The binding site on this acyl carrier protein from Paraburkholderia mixes exposed hydrophobic side chains with many carboxylates. A binder has to cover the greasy parts without stranding those negative charges away from water or a partner. Every structure here is computed, and every effect on binding is a prediction rather than a measurement.

Target: MQTNIEERVRTILAAQFCVEAGEIDLAANLEDAYTCDSLDLLEVTITVEDEFGIEIPDEPMWAMKTGQQIVDYVTAAVSEKATAA

Starting minibinder, 83 residues: PLSDAAVAASPGMSPAFRPLVRRLAQLRESIRERRPGRFEQAKEIMRRLRRAKGMSDAERGYVRRQLLRLLDEYLRQRAEAAQ

Computed backbone of the complex, before any changes:
């Protein structure tokens, strides 16, 4: 389990939605749980990209509905970046 | 181009504002024409807005509201294309 990535994603989401990181439910649908709009999701995307040094294309970005999906995407993307080096 | 003339008439002329409004007009056109790269254009606008200095709250609010409207339209197009 890559808890460092998970903790960093929780921190990003918590900051965006003005809650404590421990209050973030990674399994919850973000739009339902946090009343977020498409601009909020765009901001999260950019923050995640900058935090982890990755690029998130259109298709996966809009397909991700939960914090866990973001964690899983980042985990795979960071792993690919490390092996390409 | 008509969108450039409309931007030039806008109040609140901070140095960062007019280029952002121009990019919003370009994104609006890309959405209307269903051009590729619409998502990347949206990301670029948001990044520039976050880094912009000297913009008023009114200018920032305008850019954010226009970007949200355009994102929502883009997402409707995506949903239509997926049917």
């Amino acid at each position: 389990m890559q808890t460092n990535i998970e903790e960093r994603v929780r921190t990003i989401l918590a900051a965006q939605f003005c809650v404590e990181a421990g209050e973030i439910d990674l399994a919850a649908n973000l739009e339902d749980a946090y009343t977020c709009d498409s601009l909020d999701l765009l901001e999260v995307t950019i923050t995640v990209e900058d935090e982890f040094g990755i690029e998130i294309p259109d298709e996966p970005m809009w397909a991700m509905k939960t914090g866990q999906q973001i964690v899983d995407y980042v985990t795979a993307a960071v792993s690919e970046k490390a092996t390409a080096a | 181009p008509l969108s450039d003339a409309a931007v030039a008439a806008s109040p609140g002329m901070s140095p960062a504002f007019r280029p952002l409004v121009r990019r919003l007009a370009q994104l609006r056109e890309s959405i209307r024409e269903r051009r590729p790269g619409r998502f990347e254009q949206a990301k670029e606008i948001m990044r520039r807005l976050r880094r912009a200095k000297g913009m008023s709250d009114a200018e920032r609010g305008y850019v954010r509201r226009q970007l949200l409207r355009l994102l929502d339209e883009y997402l409707r197009q995506r949903a239509e294309a997926a049917q």

The binder docks through its third and fourth helices. Helix 3 carries F39, K43, M46, R47 and R50, while helix 4 runs R64, L67, L68, L71, D72, Y74, L75 and R78 along the interface. Facing them are the target's hydrophobic L39, L42, I46, M61 and W62 and its acidic D37, E43, E49, D50, D58 and E59. Mutations are always in the binder, and each mutant is built on and compared with the best design so far, which I'll call the template.

Here F39H raises predicted binding. The phenylalanine, on helix 3, lies against target L42, P57, D58, M61 and W62. Histidine gives up L42 but still packs on P57, D58 and M61, and it hydrogen bonds to the D58 backbone and to W62. A smaller ring with polar atoms may suit this partly polar spot better. F39H goes into the template.

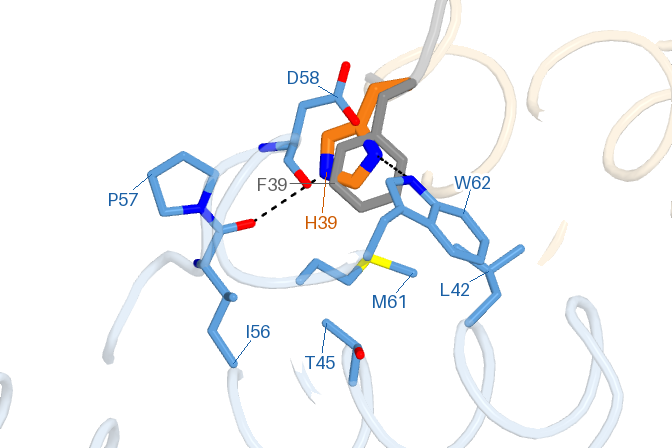
F39H, with the old side chain gray, the new one orange and target residues, including P57, D58, M61 and W62, blue. Each close-up shows one of several predicted models, with close polar atoms joined by dashes; some don't hold up in repeat predictions, and the text doesn't count them.

Due to H39R, the modelled interaction is severely undermined. Arginine keeps the packing but trades both histidine hydrogen bonds for one to the backbone of target I56. Binder K43 loses its own bond to that backbone, and binder M46 and L67 come off target L42. The long side chain seems to displace a neighbour, so nearby acids are no guarantee that a cation will help.

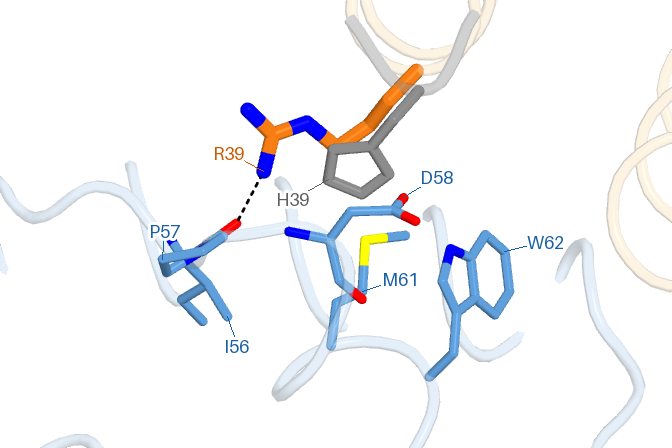
H39R beside target I56, P57, D58, M61 and W62.

Versus the template, H39P/R64K/L67Y is probably a much weaker binder. It has no reliable docked structure to inspect. Proline can distort helix 3, lysine shortens the side chain that pairs with target E43, and tyrosine brings a hydroxyl toward target L39 and L42. Any of these could be responsible.

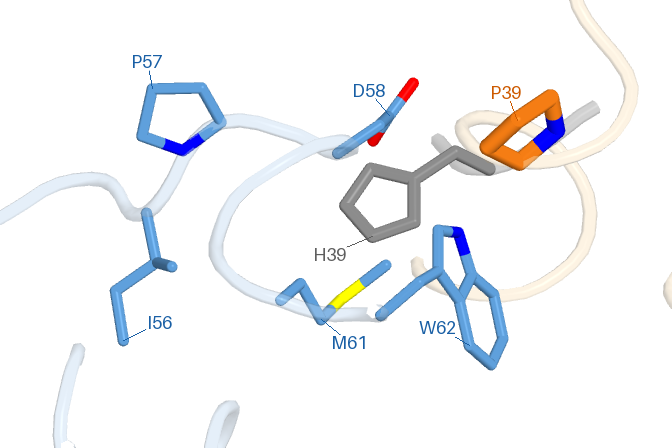
H39P near target P57, D58, M61 and W62.

Here R47V/L71V/L75M sharply lowers predicted binding. V47 still touches target I46 but cannot form the arginine's salt bridges to E49 and D50. On helix 4, V71 keeps target L39 and W62 while losing S38 and L42, and M75 stays on W62. New salt bridges from binder R64 to target D37 and D40 don't rescue it. Lost charge and thinner packing are both plausible causes.

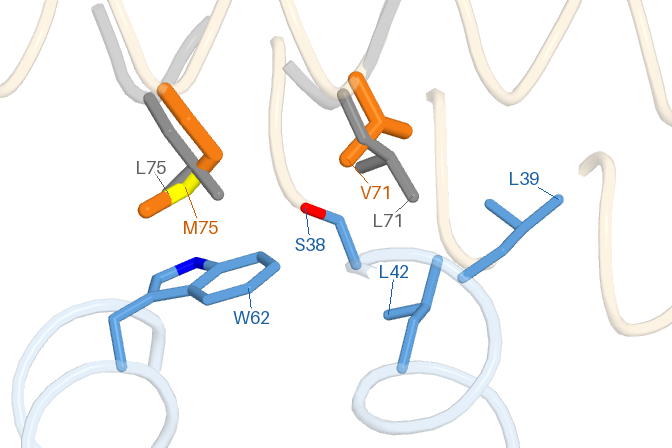
L71V and L75M with target S38, L39, L42 and W62.

Due to L68K, the computed interaction is essentially undisturbed. Lysine packs on target D37 and L39 just as leucine does, presumably using the hydrocarbon part of its side chain. With no clear gain, the template keeps leucine.

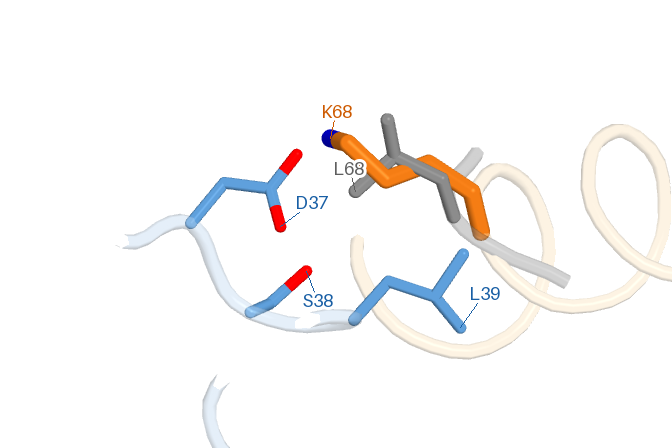
L68K beside target D37, S38 and L39.

Versus the template, M46L/L71Y/D72M is expected to bind far more weakly. L46 and Y71 touch the same target residues as their predecessors, but M72 drops the hydrogen bond to target S38. Binder H39 also loses both of its hydrogen bonds, and binder L67 leaves target L42. The bulky tyrosine may be shifting the fit, though it isn't tested alone.

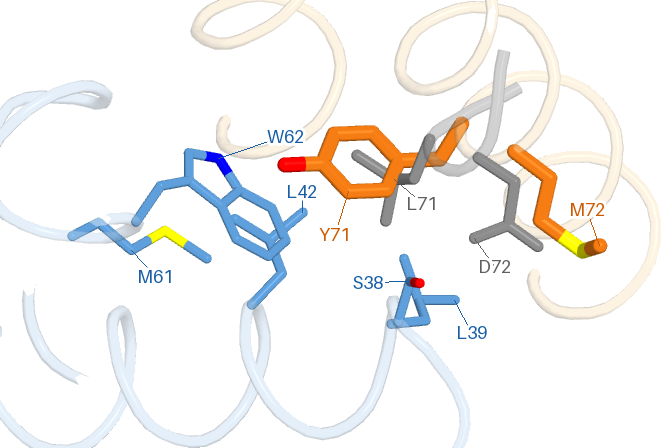
L71Y and D72M with target S38, L39, L42, M61 and W62.

Here R47Y/R50G/L71F lowers predicted binding by a wide margin. Y47 only grazes target I46 and D50, with no salt bridges, and G50 loses the hydrogen bond to target T47. F71 keeps the leucine's partners, yet binder H39 again loses its hydrogen bonds, and binder R64 swaps target E43 for D37 and D40. A ring at 71 may be crowding the interface, but removing two arginines opposite an acidic helix could be enough by itself.

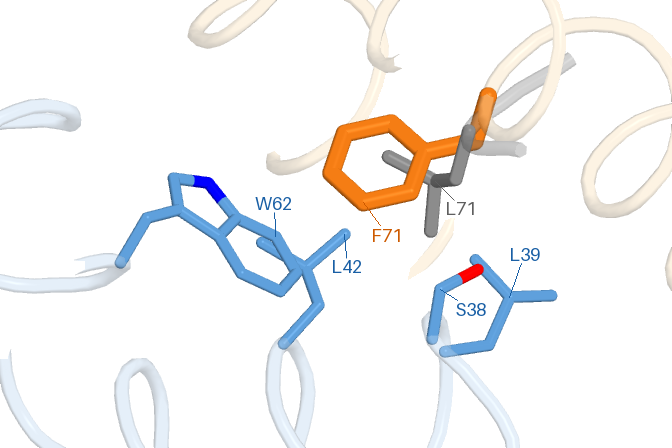
L71F against target S38, L39, L42 and W62.

Due to R50A/R64H/L67F, the predicted interaction is undermined. Alanine cannot reach target T47, and histidine stays on target L39 without the salt bridge to E43. Binder R47 also lets go of target I46 and D50. F67 retains target L39 and L42, which makes the missing polar contacts the likelier explanation.

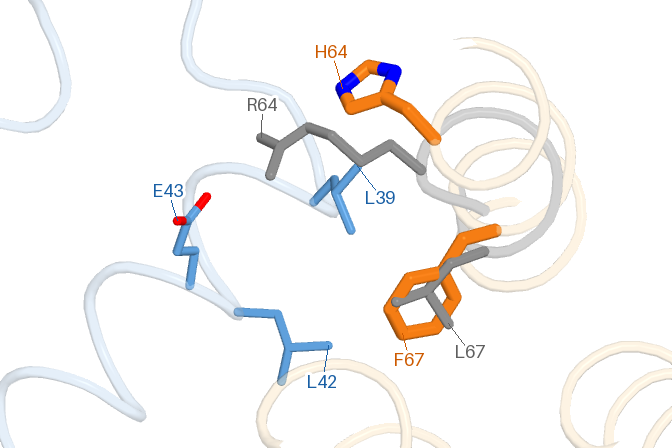
L67F and R64H near target L39, L42 and E43.

Versus the template, R47L/L67Y/L71T is probably far weaker, and its placement on the target is uncertain. The mutations remove the charge facing target E49 and D50 and put two hydroxyls where leucines cover target L39 and L42. Either could be costly.

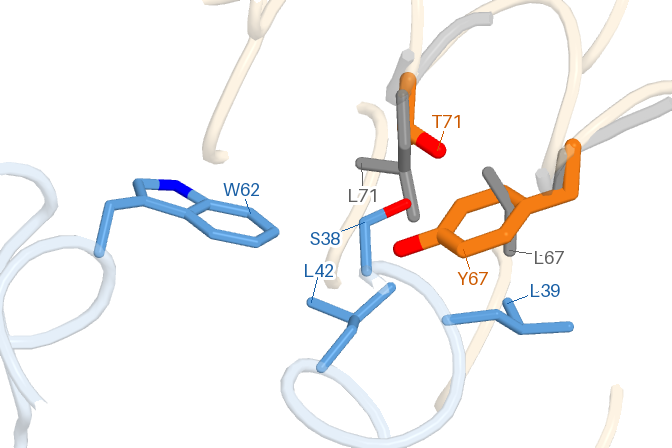
L71T and L67Y, overlaid on the template's pose, with target S38, L39, L42 and W62.

Here P19V keeps predicted binding steady. The position is on helix 2, and neither residue makes lasting contact with the target, so little effect makes sense. The template is unchanged.

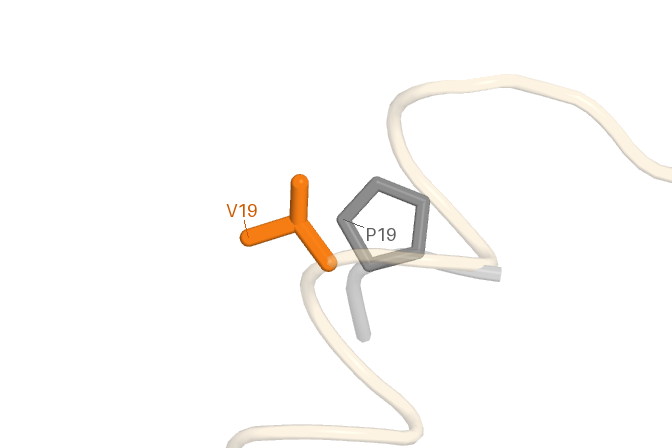
P19V, with no target residue close enough to draw.

Due to V21P/Q66T/L68K, the modelled interaction is about as strong as before. Binder positions 21 and 66 sit off the interface, and K68 again rests on target D37 and L39. Binder R50 picks up target E43, while binder H39 loses its backbone bond to target D58 and binder L67 loses target L42. Such contacts can evidently shift at little net cost. None of these mutations is adopted.

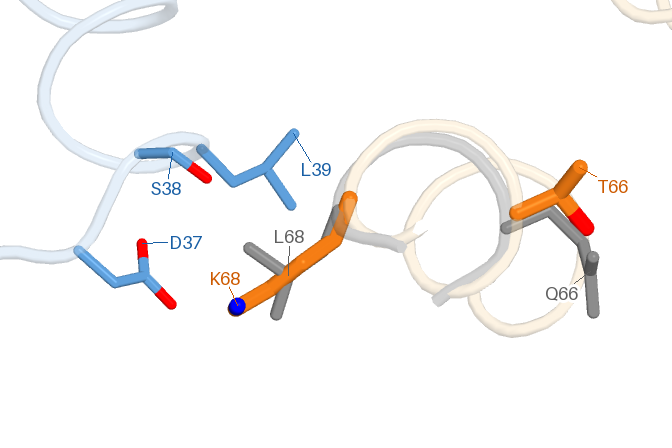
L68K and Q66T near target D37, S38 and L39.

Versus the template, K43W/R50Y/R64E is predicted to be much the weaker binder, with no dependable pose. In the template, K43 packs on target I46, pairs with E49 and hydrogen bonds to the I56 backbone, a combination tryptophan is poorly suited to reproduce. R64E puts an acid opposite target E43, and R50Y removes another cation. Electrostatics is a reasonable suspect, though the three effects can't be separated.

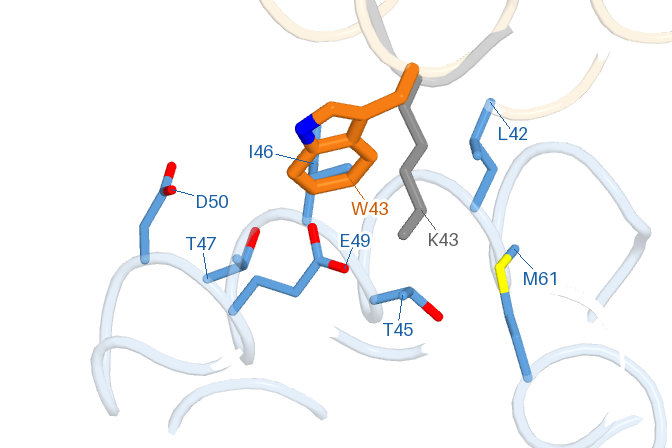
K43W, overlaid on the template's pose, with target L42, I46, E49, D50 and M61.

Here R50Q/L68K/D72E leaves predicted binding about level. Q50 replaces the hydrogen bond to target T47 with one to the E43 backbone and packs on I46. K68 now forms a salt bridge with target D37, while E72 scarcely reaches target S38 and binder R47 loses target D50. Position 50 can apparently go without a charge in this setting. The template stays.

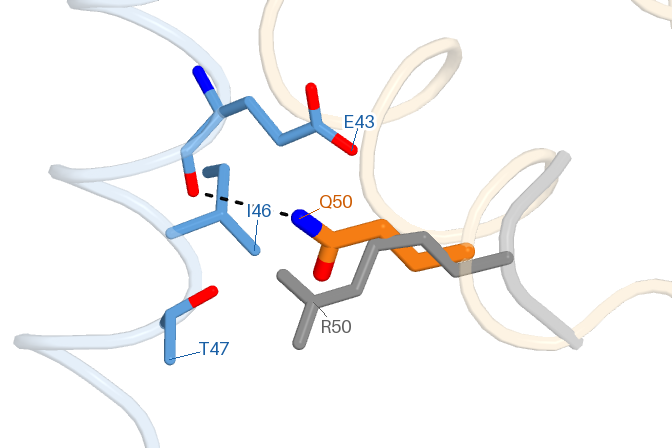
R50Q beside target E43, I46 and T47.

Due to R47K/L67F/L68A, the computed interaction is largely undisturbed. K47 packs on target I46 without either salt bridge, but binder R50 takes over target D50 and binder K43 adds packing on target M61. F67 covers target L39 and L42, and even A68 still touches L39. Keeping a positive charge at 47 may matter more than the exact pairing. Again nothing is carried forward.

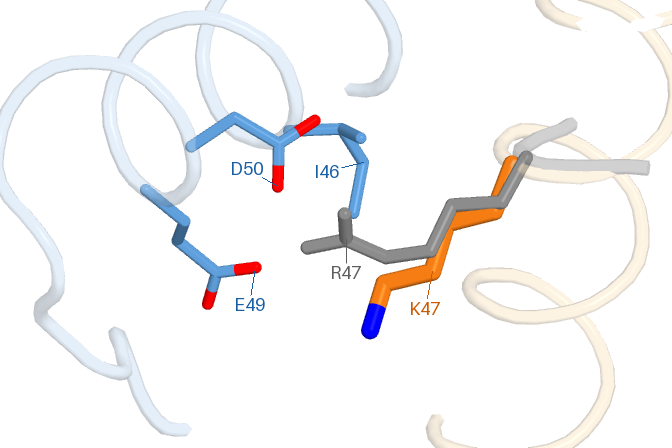
R47K facing target I46, E49 and D50.

Versus the template, R47Q is probably a far weaker binder, and the complex can no longer be modelled with confidence. Because this is a single mutation, it pins the loss on position 47. Glutamine is polar and fairly long but neutral. Set beside the tolerated lysine, it suggests that target E49 and D50 need a cation nearby.

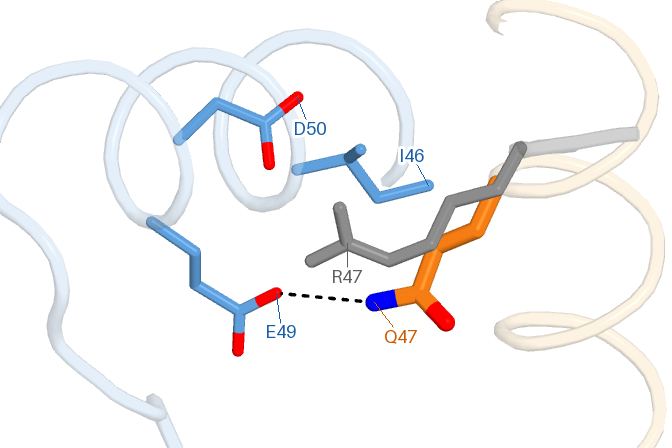
R47Q near target I46, E49 and D50.

Here R47M/L68W/L71Q greatly lowers predicted binding and leaves no trustworthy pose. Methionine offers length without charge, which fits the reading of position 47. However, tryptophan also adds bulk beside target D37, and glutamine puts an amide into the hydrophobic patch, so the blame may be shared.

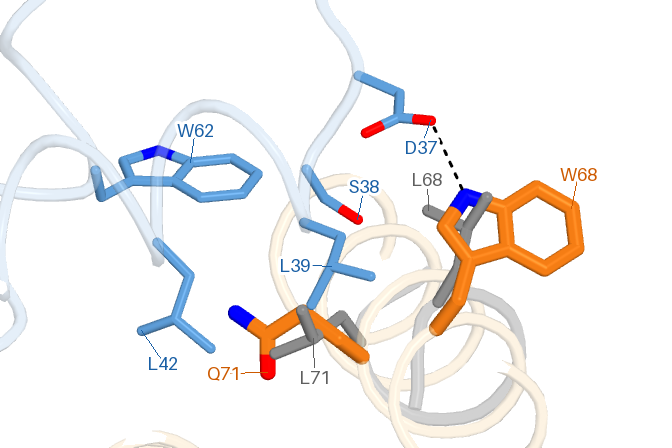
L71Q and L68W with target D37, S38, L39, L42 and W62.

Due to P19V/H39V/L68K, the predicted interaction is reinforced. V39 packs on target D58 and W62 without the histidine's hydrogen bonds, V19 stays off the interface, and K68 keeps target D37 and L39. Nearby, binder A42 gains target L42 as binder M46 loses it, binder Y74 gains target W62, and binder R50 bonds to the target E43 backbone.

P19V and L68K are each neutral alone, so H39V is the likeliest contributor, although it isn't isolated. A compact residue may let its neighbours settle closer, which would also fit histidine beating phenylalanine and arginine faring badly. All three mutations join the template.

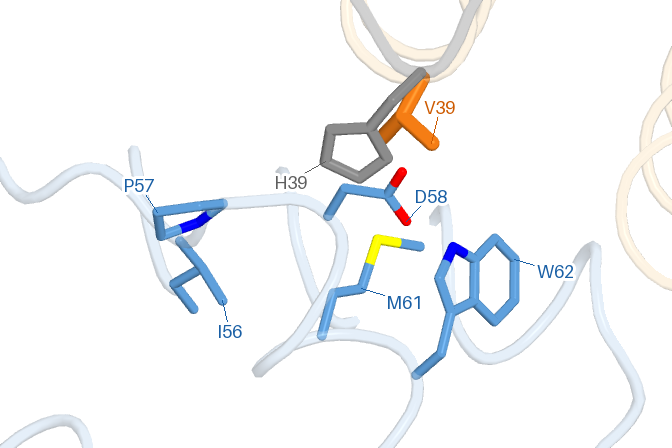
H39V beside target P57, D58, M61 and W62.

Versus this template, V39T/Y74R/L75M is probably the weaker binder. T39 hydrogen bonds to target D58 and W62, and M75 adds target S38 to its contact with W62. R74 forms a salt bridge with target D58 but gives up the tyrosine's hydrogen bond and its packing on D58 and W62, while binder R78 loses its own bridge to D58. My inference is that one arginine merely replaces another, at the expense of aromatic packing.

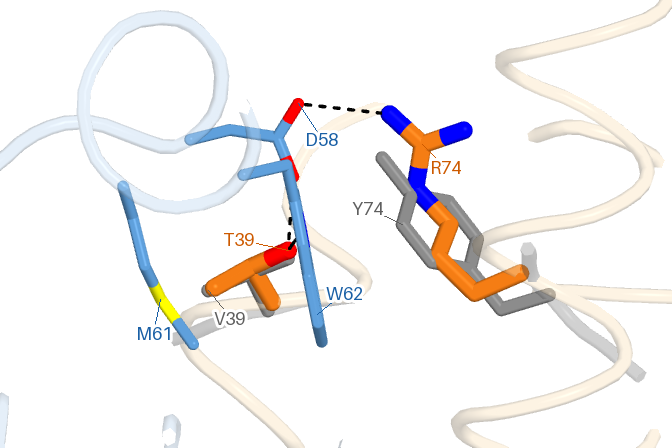
V39T and Y74R with target D58, M61 and W62.

Here K68H/D72E/L75I holds predicted binding steady. H68 packs on target D37 and L39, E72 hydrogen bonds to target S38, and I75 rests on target W62. Each inherits the old residue's role, and the template is kept.

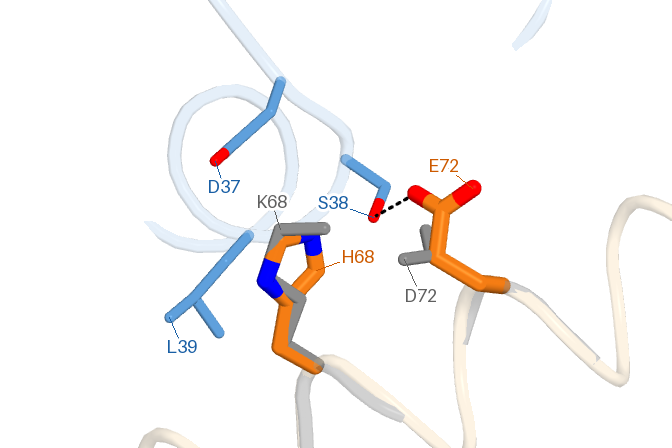
K68H and D72E near target D37, S38 and L39.

The best design overall is the starting sequence with P19V/F39V/L68K. It is predicted to bind far better than the start, and its interface is modelled with confidence.

Final sequence: PLSDAAVAASPGMSPAFRVLVRRLAQLRESIRERRPGRVEQAKEIMRRLRRAKGMSDAERGYVRRQLKRLLDEYLRQRAEAAQ

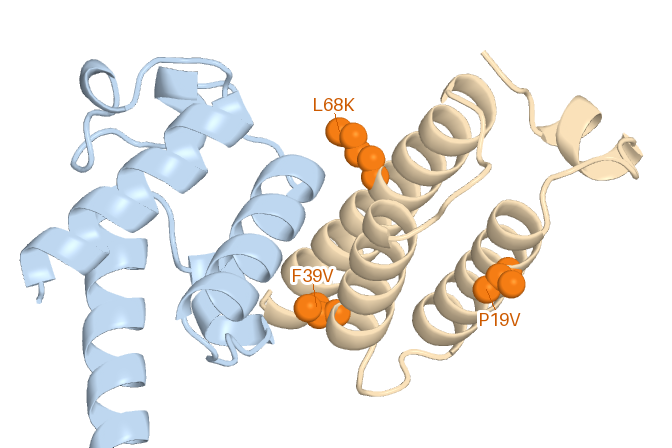
The final complex, with the target pale blue, the binder pale orange and side chains that differ from the start as orange spheres.

For this target, the predictions favor a compact hydrophobic centre bordered by cations. The clearest requirement is a positive charge at binder 47, facing target E49 and D50. Arginine serves, lysine is tolerated in combination, and every mutant with a neutral residue there does much worse. Binder K43 and R64, paired with target E49 and E43, also look worth keeping, although they are only changed alongside other positions.

At binder 39, beside target D58 and W62, the predictions favor a modest side chain: valine in the best design, with histidine ahead of phenylalanine and arginine one to avoid. Binder M46, L67 and L71 cover the hydrophobic stretch of target L39, L42 and I46. Leucine is the safest choice at 71, since smaller, aromatic and polar replacements all appear in much weaker mutants, though never alone. Position 67 accepts phenylalanine, whereas both mutants with tyrosine there fare poorly. Binder Y74, L75 and R78 enclose target W62, with Y74 and R78 also holding D58.

There is more freedom at binder 68, which takes leucine, lysine, alanine or histidine, and some at 50, 72 and 75, where glutamine, glutamate and isoleucine respectively are tolerated. Be wary of stripping positive charge from the rim, and of adding a new polar contact that only displaces a neighbour's.